# Antibody Fv designs against translation initiation factor IF-3

The target was translation initiation factor IF-3 from Pseudomonadota, possibly a single domain of it. The site spanned strands, their adjoining loops and a helix.

Target sequence: MGDCNISTPDNKQNRKNQEIRVPRVRVIGSDGEMVGVLSRDEALAKAEEEGLDLVEIQPQADPPVCKIMDFGKFKFEQQKMANEAKKKTKQVE

Starting Fv: VH: EVQLVQSGAEVKKPGSSVKVSCKASGGTFSNLAISWVRQAPGQGLEWMGGYTPFLGTANYAQKFQGRVTITADESTSTAYMELSSLRSEDTAVYYCARPQDSEDGGIGTLFSYFAYWGQGTLVTVSS VL: DIQMTQSPSSLSASVGDRVTITCRASQSIYKALNWYQQKPGKAPKLLIYDASNLQSGVPSRFSGSGSGTDFTLTISSLQPEDFATYYCQQSDVTPFTFGQGTKLEIK

Predicted structure:
């Protein structure tokens, strides 16, 4: 329920759990399994059953893609990938 | 531009194991999923499983569960697929594949579609 | 597992022809459908991802459409280099599965 899935220019942090407001999401399970398209409530319940977060990793996809994982670990991996992407962008140019 | 180069063809006896390598060049390996897809002679394509080193996760098709292990060594940018308890029906070309380019790091499209493919490794299992 | 059925299994066509290949999933896969081209002795090459997106470097004569269970790959004007086998693949649910292939031959 809640507002539409709009992020502001100053919000770089991915949405998690209740911040995800779209009705359906494509879910990647904690073991890397593609679970498929689930309702938001089903996806949240699946993450809760495992004691993990539902993290929206590709909000522009249709439907948006979420992964079940620890949010702290996601942020760590995201920062690591951002650093590697800077290196790759320089190499490609 | 990512290139995937696989180890050479192998001939194996039933009951043995094979380990195929897939070396990535031209990019960072740690941010990418690696899938293994095989093709028996004259047949279609069959996904075996996938691994994402930075997420520490692996997913295997149930048909291969318990026989296949997919691993990676970031220091050499090389992925490996090991298939044990080989049978004659495991004779196939084994491909490694990556799901996409790395423009956004690829987290959201892990295991989805395969933009980059190795050249394939023929594994022949015969008595 | 999701079964992917391609039609036809083979077809013959001439350079310049419009070719249509279809793929049907045993359940809805939304738009998670990808198309590959494979020539003998070569690895598959991605043509179309997520039903309708043209992969970088693929000629615009290739197009994809569909959603749910029914998908189509179209080659608008067949070229000599397009004679190959074409595979669809669903990426909605693991294990990912491929259609049995469609062999496109010179008439």
């Amino acid at each position: 329920m809640g507002d539409c899935n709009i992020s502001t220019p100053d919000n770089k942090q991915n949405r998690k759990n209740q911040e995800i407001r779209v009705p359906r999401v494509r879910v990647i399970g904690s073991d890397g399994e593609m679970v498929g398209v689930l309702s938001r409530d089903e996806a949240l319940a699946k993450a809760e059953e495992e004691g993990l977060d539902l993290v929206e990793i590709q909000p522009q996809a249709d439907p948006p893609v979420c992964k079940i994982m620890d949010f702290g670990k996601f942020k760590f991996e995201q920062q690591k990938m951002a650093n590697e992407a800077k290196k790759k962008t320089k190499q490609v140019e | 531009e990512v290139q995937l180069v696989q180890s050479g063809a192998e001939v194996k006896k039933p009951g043995s194991s094979v380990k195929v390598s897939c070396k990535a060049s031209g990019g960072t390996f740690s941010n990418l999923a690696i899938s293994w897809v095989r093709q028996a002679p004259g047949q279609g394509l069959e996904w075996m499983g996938g691994y994402t080193p930075f997420l520490g996760t692996a997913n295997y098709a149930q048909k291969f569960q318990g026989r296949v292990t997919i691993t990676a060594d970031e220091s050499t940018s090389t992925a490996y697929m090991e298939l044990s308890s080989l049978r004659s029906e495991d004779t196939a070309v084994y491909y490694c594949a990556r799901p996409q380019d790395s423009e956004d790091g690829g987290i959201g499209t892990l295991f989805s579609y395969f933009a980059y493919w190795g050249q394939g490794t023929l594994v022949t299992v015969s008595s | 597992d999701i079964q992917m059925t391609q039609s036809p299994s083979s077809l013959s066509a001439s350079v310049g022809d419009r070719v249509t290949i279809t793929c049907r999933a045993s359940q809805s896969i939304y738009k998670a459908l990808n198309w590959y081209q494979q020539k003998p002795g070569k690895a598959p090459k991605l043509l179309i991802y997520d039903a309708s997106n043209l992969q970088s470097g693929v000629p615009s004569r290739f197009s994809g459409s569909g959603s749910g269970t029914d998908f189509t790959l179209t080659i608008s004007s067949l070229q000599p280099e397009d004679f190959a086998t074409y595979y669809c693949q669903q990426s909605d649910v693991t294990p990912f599965t491929f259609g049995q292939g469609t062999k496109l031959e010179i008439k």

All effects on binding described here, like the structures, came from a predictive model and were not measured experimentally. Numbering runs sequentially along each chain and follows no antibody scheme.

Initially, heavy-chain F54 lay against target E77, heavy-chain I107 against target F74 and M81, and light-chain T94 and F96 against target M34. Each design was made from and compared with the best so far, called the parent.

1. Heavy-chain L55H replaced a CDR-H2 leucine that grazed target K67, M69 and K73. Predicted binding was stronger, and this design became the parent. The histidine settled against target K67, suggesting that a flat, polar ring suited the lysine better than a branched hydrocarbon did.

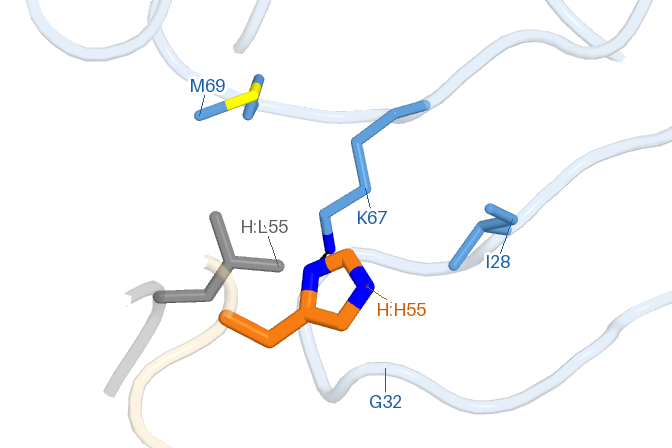
Heavy-chain L55H near target K67 and M69, with the old side chain gray, the new one orange and target residues blue. Only one of the repeated predictions is pictured each time, with dashes for its possible hydrogen bonds; the text counts only contacts that most of the models share.

2. Heavy-chain F54I exchanged a CDR-H2 ring that rested on target M69, F74, E77 and M81. The result was weaker predicted binding. Isoleucine found no lasting contact, and heavy-chain I107 lost target Q78. Hydrophobicity alone seemed insufficient without the ring's reach and breadth.

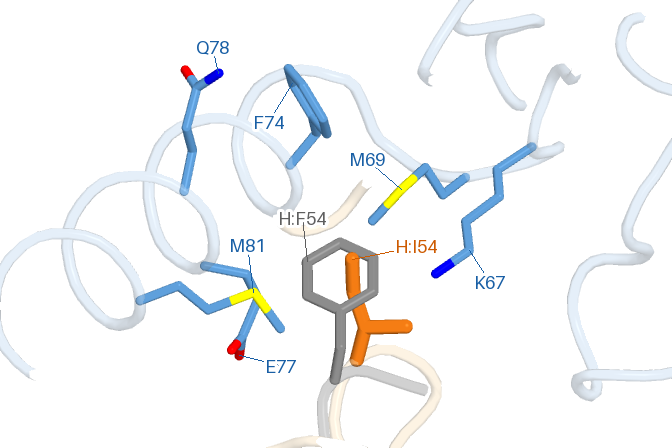
Heavy-chain F54I with target M69, F74, E77 and M81.

3. Heavy-chain F54Q put a polar amide in place of the same ring on the same patch. Predicted binding was much weaker. Glutamine only brushed target K73, heavy-chain I107 again lost target Q78, and the backbone hydrogen bond from heavy-chain G108 to target Q58 disappeared. Giving up both shape and hydrophobicity probably cost more than giving up shape alone.

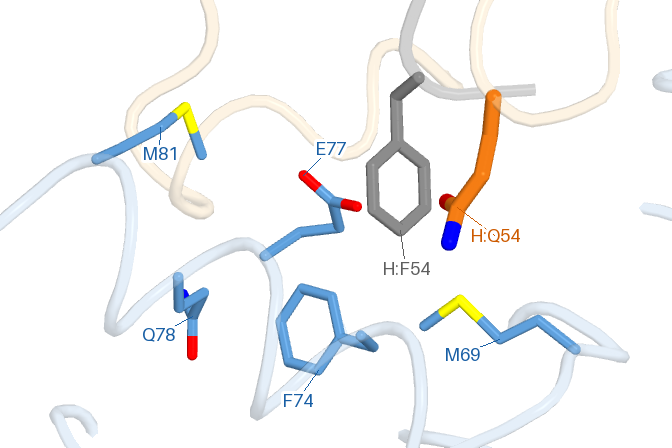
Heavy-chain F54Q with target M69, F74 and M81.

4. Heavy-chain H55L + S102R + Y113G removed the histidine lying against target K67 and changed two CDR-H3 residues without stable target contacts. Predicted binding became far weaker. The complex could not be placed reliably, so no new contacts could be read. Glycine may have loosened the loop, but the mutations' effects could not be separated.

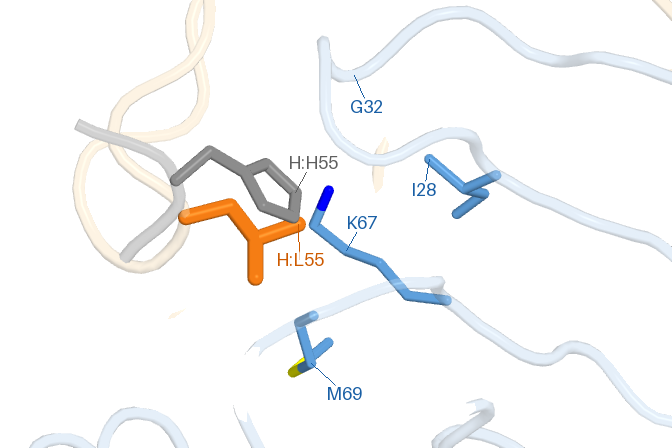
Heavy-chain H55L with target I28, K67 and M69.

5. Light-chain Y30V shortened a CDR-L1 residue that leaned on target V37. Binding was predicted to be weaker. Valine still met target V37, and light-chain D92 gained a backbone hydrogen bond with target G36. The contacts did not explain the loss, though tyrosine may have covered more surface.

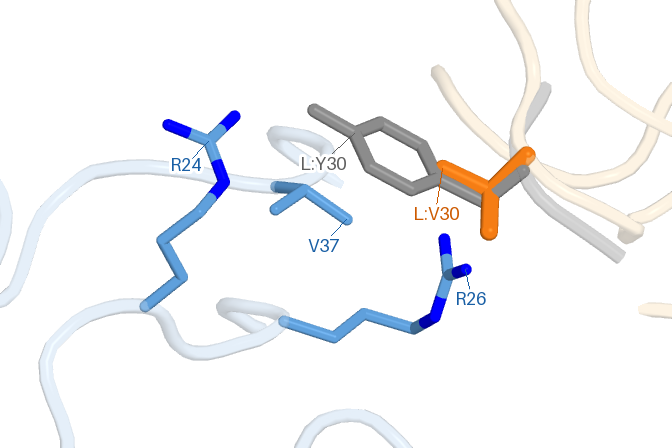
Light-chain Y30V with target R24, R26 and V37.

6. Heavy-chain N59R altered a CDR-H2 asparagine that sat against target E33. Much weaker predicted binding followed. Arginine formed salt bridges with target D31 and E33, but light-chain T94 lost its hydrogen bonds to the target M34 backbone. The longer side chain probably disturbed a pairing worth more than the exposed charge pairs it added.

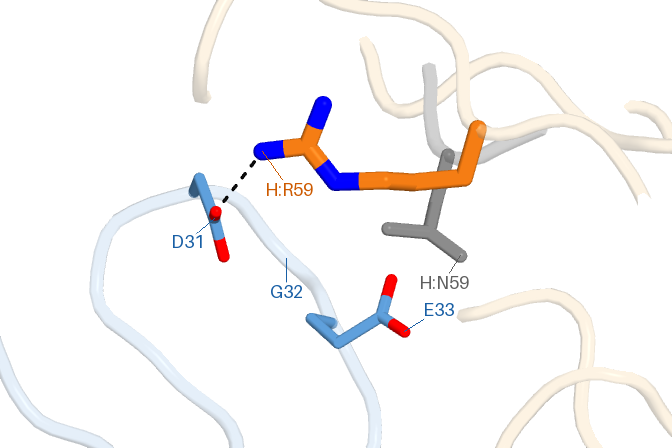
Heavy-chain N59R with target D31, G32 and E33.

7. Heavy-chain D104V replaced a CDR-H3 aspartate that had no consistent target partner. Predicted binding weakened. Valine just reached target I57, while heavy-chain F54 lost target M69 and heavy-chain I107 lost target Q78. The loop may have shifted at the expense of established packing.

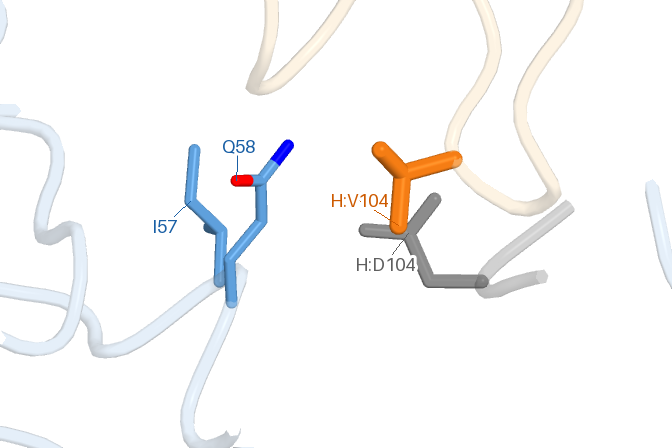
Heavy-chain D104V with target I57 and Q58.

8. Heavy-chain F111Q + light-chain Y30M + light-chain D92L changed residues that, respectively, skimmed target G32, rested on target V37 and formed a salt bridge with target R26. Predicted binding was far weaker, and no trustworthy pose emerged. Losing two aromatic rings and a charge pair was a plausible cause, but no single mutation could be blamed.

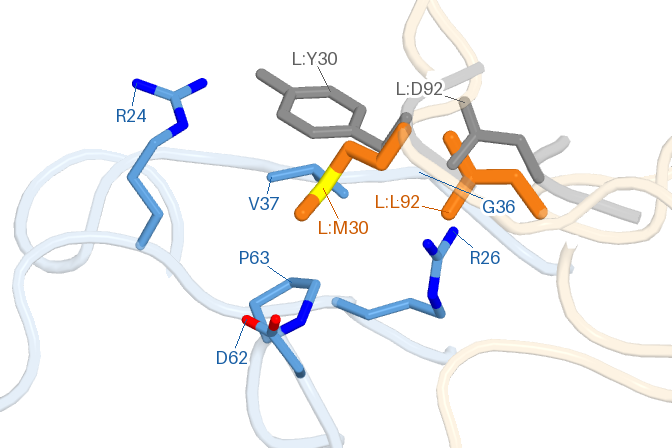
Light-chain D92L + Y30M laid onto the parent's pose, with target R26 and V37.

9. Heavy-chain D104S tried a small polar residue at the aspartate that lacked a steady partner. Modelled binding came out weaker. Serine also made no lasting contact, so the interface offered no explanation. Since valine had also lost ground, aspartate perhaps supported the loop's shape or supplied useful charge.

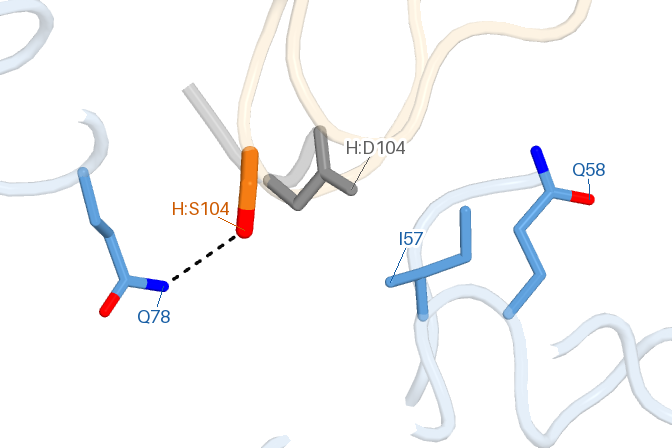
Heavy-chain D104S with target I57, Q58 and Q78.

10. Heavy-chain L110T replaced a CDR-H3 leucine nestled against target I28 and M34. This made predicted binding much weaker. Threonine kept target M34 but not I28, and heavy-chain G108 lost its hydrogen bond to target Q58. New light-chain contacts with target G36 and E33 did not compensate. Threonine was probably too short to fill this hydrophobic spot.

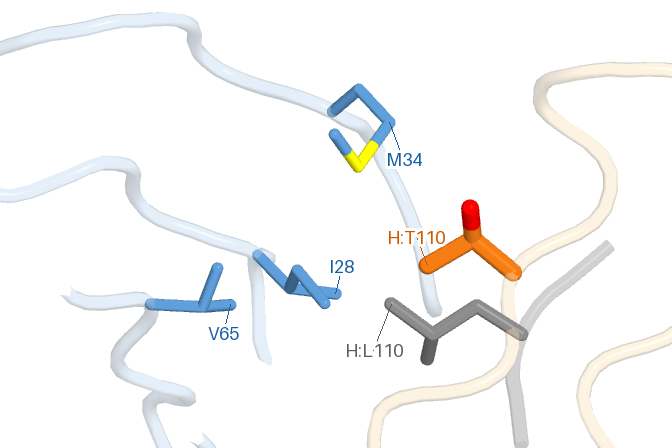
Heavy-chain L110T with target I28, M34 and V65.

11. Heavy-chain P53R changed a CDR-H2 proline in glancing contact with target M81. Predicted binding strengthened, and the mutation joined heavy-chain L55H in the parent. Arginine formed a salt bridge with target E84, which apparently outweighed its closeness to the positive target K80. Heavy-chain T28 also gained a hydrogen bond to target K88, and heavy-chain F54 reached target K67, so removing proline may have helped the loop settle.

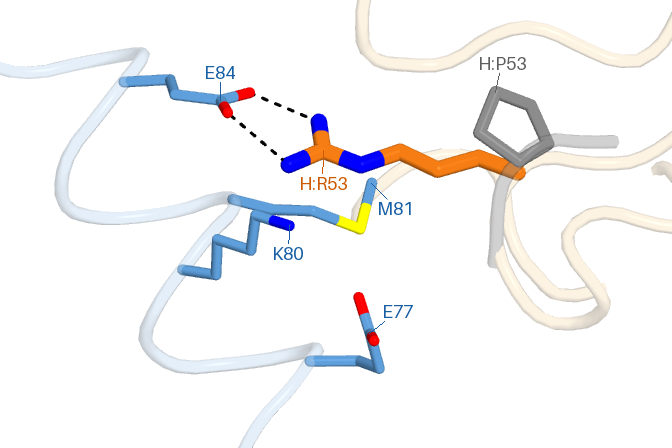
Heavy-chain P53R with target K80, M81 and E84.

12. Heavy-chain L110E introduced a charge where leucine lay on target I28. Against the new parent, predicted binding was weaker. Glutamate kept that contact and formed a salt bridge with target K67. Heavy-chain F54 gained a backbone hydrogen bond to target K73, while heavy-chain T28 lost its bond to target K88. Glutamate had the reach that threonine lacked, but stripping water from its charge probably cost more than the bridge returned.

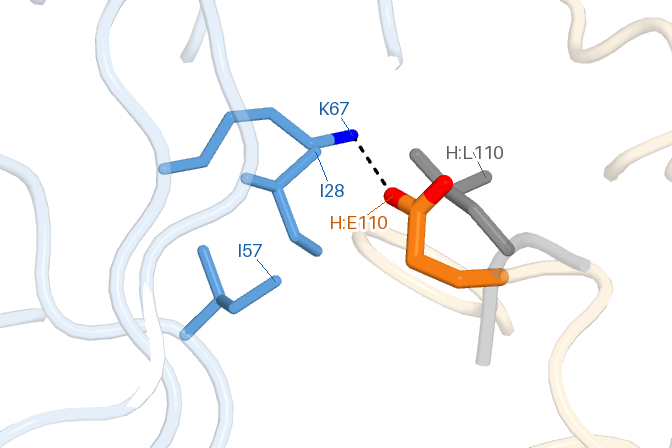
Heavy-chain L110E with target I28, I57 and K67.

13. Heavy-chain G105T added a side chain to a CDR-H3 glycine that scarcely met target M81. The prediction was for weaker binding. Threonine packed against target I57, but the bond between heavy-chain T28 and target K88 was lost. The loop may have needed glycine's backbone freedom more than the extra contact.

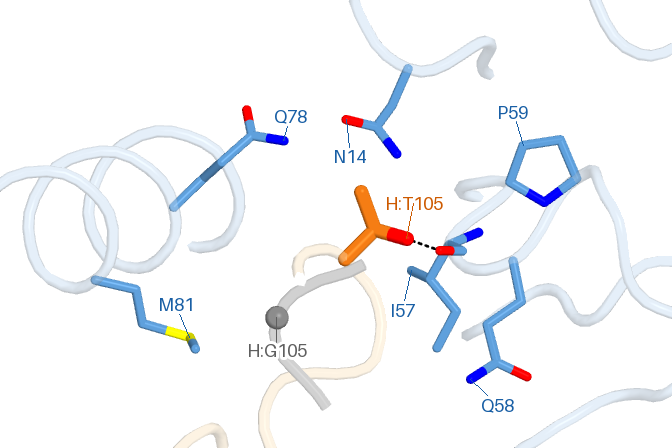
Heavy-chain G105T with target I57, Q58 and M81.

14. Heavy-chain N31Q + F54I + S102A changed an asparagine resting on target M81, the ring covering target K67, M69, F74 and E77, and a serine grazing target Q58. Predicted binding was weaker than the parent's. Glutamine and alanine held no stable contacts, isoleucine touched only target M81, and heavy-chain T28 lost target K88. Removing the ring likely contributed, since that mutation alone had been unfavorable in design 2.

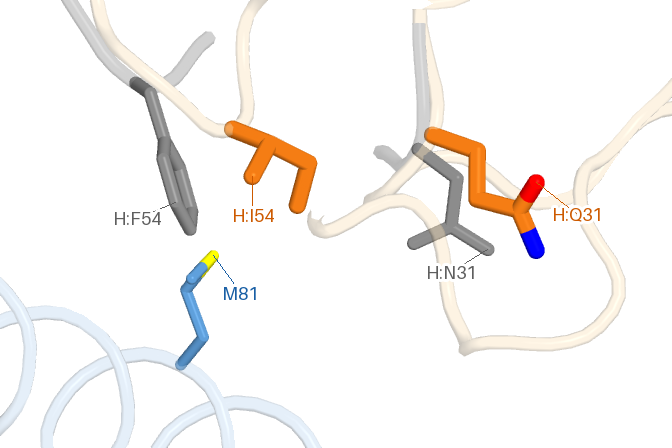
Heavy-chain F54I + N31Q with target M81, the parent laid onto the new pose.

15. Heavy-chain G106E + heavy-chain S112D + light-chain A32F changed two CDR-H3 residues without steady contacts and a CDR-L1 alanine that brushed target R26. Predicted binding was stronger, and all three entered the parent. Aspartate formed a salt bridge with target R26 as light-chain D92 gave up its own, phenylalanine packed against that arginine, and glutamate only skimmed target M81. The light-chain S91 backbone gained a hydrogen bond to target R26, as did light-chain K31 to the target D62 backbone. Heavy-chain R53 no longer sat near target K80, though heavy-chain T28 lost target K88. Enclosing target R26 with both a charge and a ring was a plausible reason for the gain, but no mutation was tested alone.

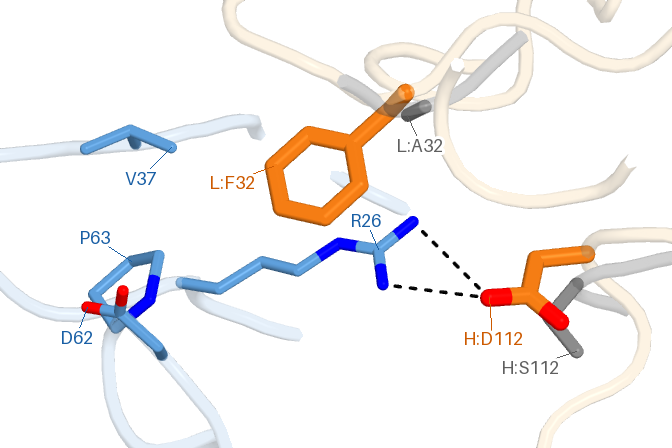
Light-chain A32F + heavy-chain S112D with target R26, V37 and D62.

16. Heavy-chain I107S + L110M + D112G replaced the isoleucine on target I57, F74 and Q78, the leucine on target I28 and V65, and the aspartate paired with target R26. Predicted binding weakened. Serine merely grazed target I57, methionine brushed target Q58, and glycine held no contact. Light-chain T94 picked up target E33, while heavy-chain R53 again approached target K80. The lost packing and salt bridge probably both mattered, in unknown proportions.

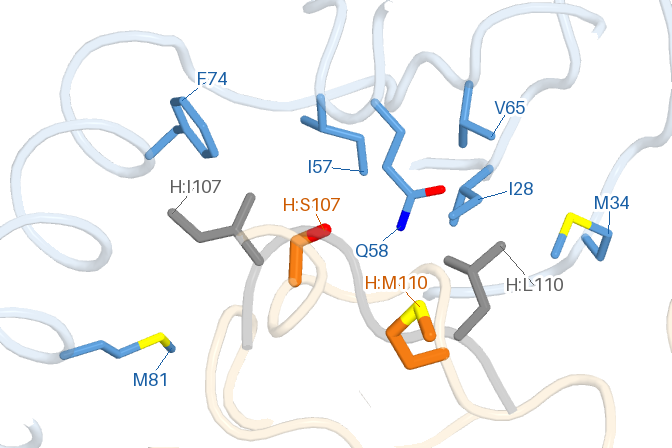
Heavy-chain I107S + L110M with target I28, I57, V65 and F74.

Design 15 was the best overall, with far stronger predicted binding than the start and a confidently modelled interface. It carried heavy-chain P53R + L55H + G106E + S112D and light-chain A32F.

Final Fv: VH: EVQLVQSGAEVKKPGSSVKVSCKASGGTFSNLAISWVRQAPGQGLEWMGGYTRFHGTANYAQKFQGRVTITADESTSTAYMELSSLRSEDTAVYYCARPQDSEDGEIGTLFDYFAYWGQGTLVTVSS VL: DIQMTQSPSSLSASVGDRVTITCRASQSIYKFLNWYQQKPGKAPKLLIYDASNLQSGVPSRFSGSGSGTDFTLTISSLQPEDFATYYCQQSDVTPFTFGQGTKLEIK

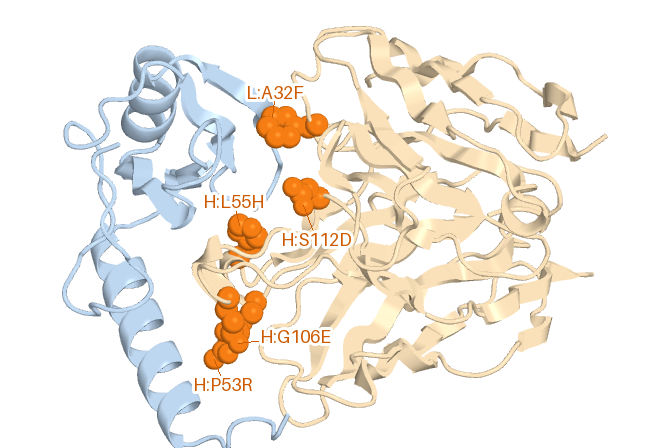
The whole final complex, with the target pale blue, the binder pale orange and side chains that differ from the start as orange spheres.

The predictions favored a hydrophobic center: an aromatic ring at heavy-chain 54 against target F74 and M81, leucine at heavy-chain 110 against target I28 and V65, and probably isoleucine at heavy-chain 107 against target I57, F74 and Q78. Around it, they favored partners for the target's charges, with heavy-chain H55 packing against and hydrogen bonding to target K67, and heavy-chain R53 pairing with target E84. Target R26 appeared to suit an acid at heavy-chain 112 together with a ring at light-chain 32, although the evidence came from combined mutations.

The predictions also favored keeping light-chain Y30 and heavy-chain N59, D104 and G105, along with the backbone hydrogen bonds from light-chain T94 to target M34 and from heavy-chain G108 to target Q58. They disfavored smaller or polar side chains in the center, and salt bridges gained by disrupting backbone pairing or placing a charge on a hydrophobic patch.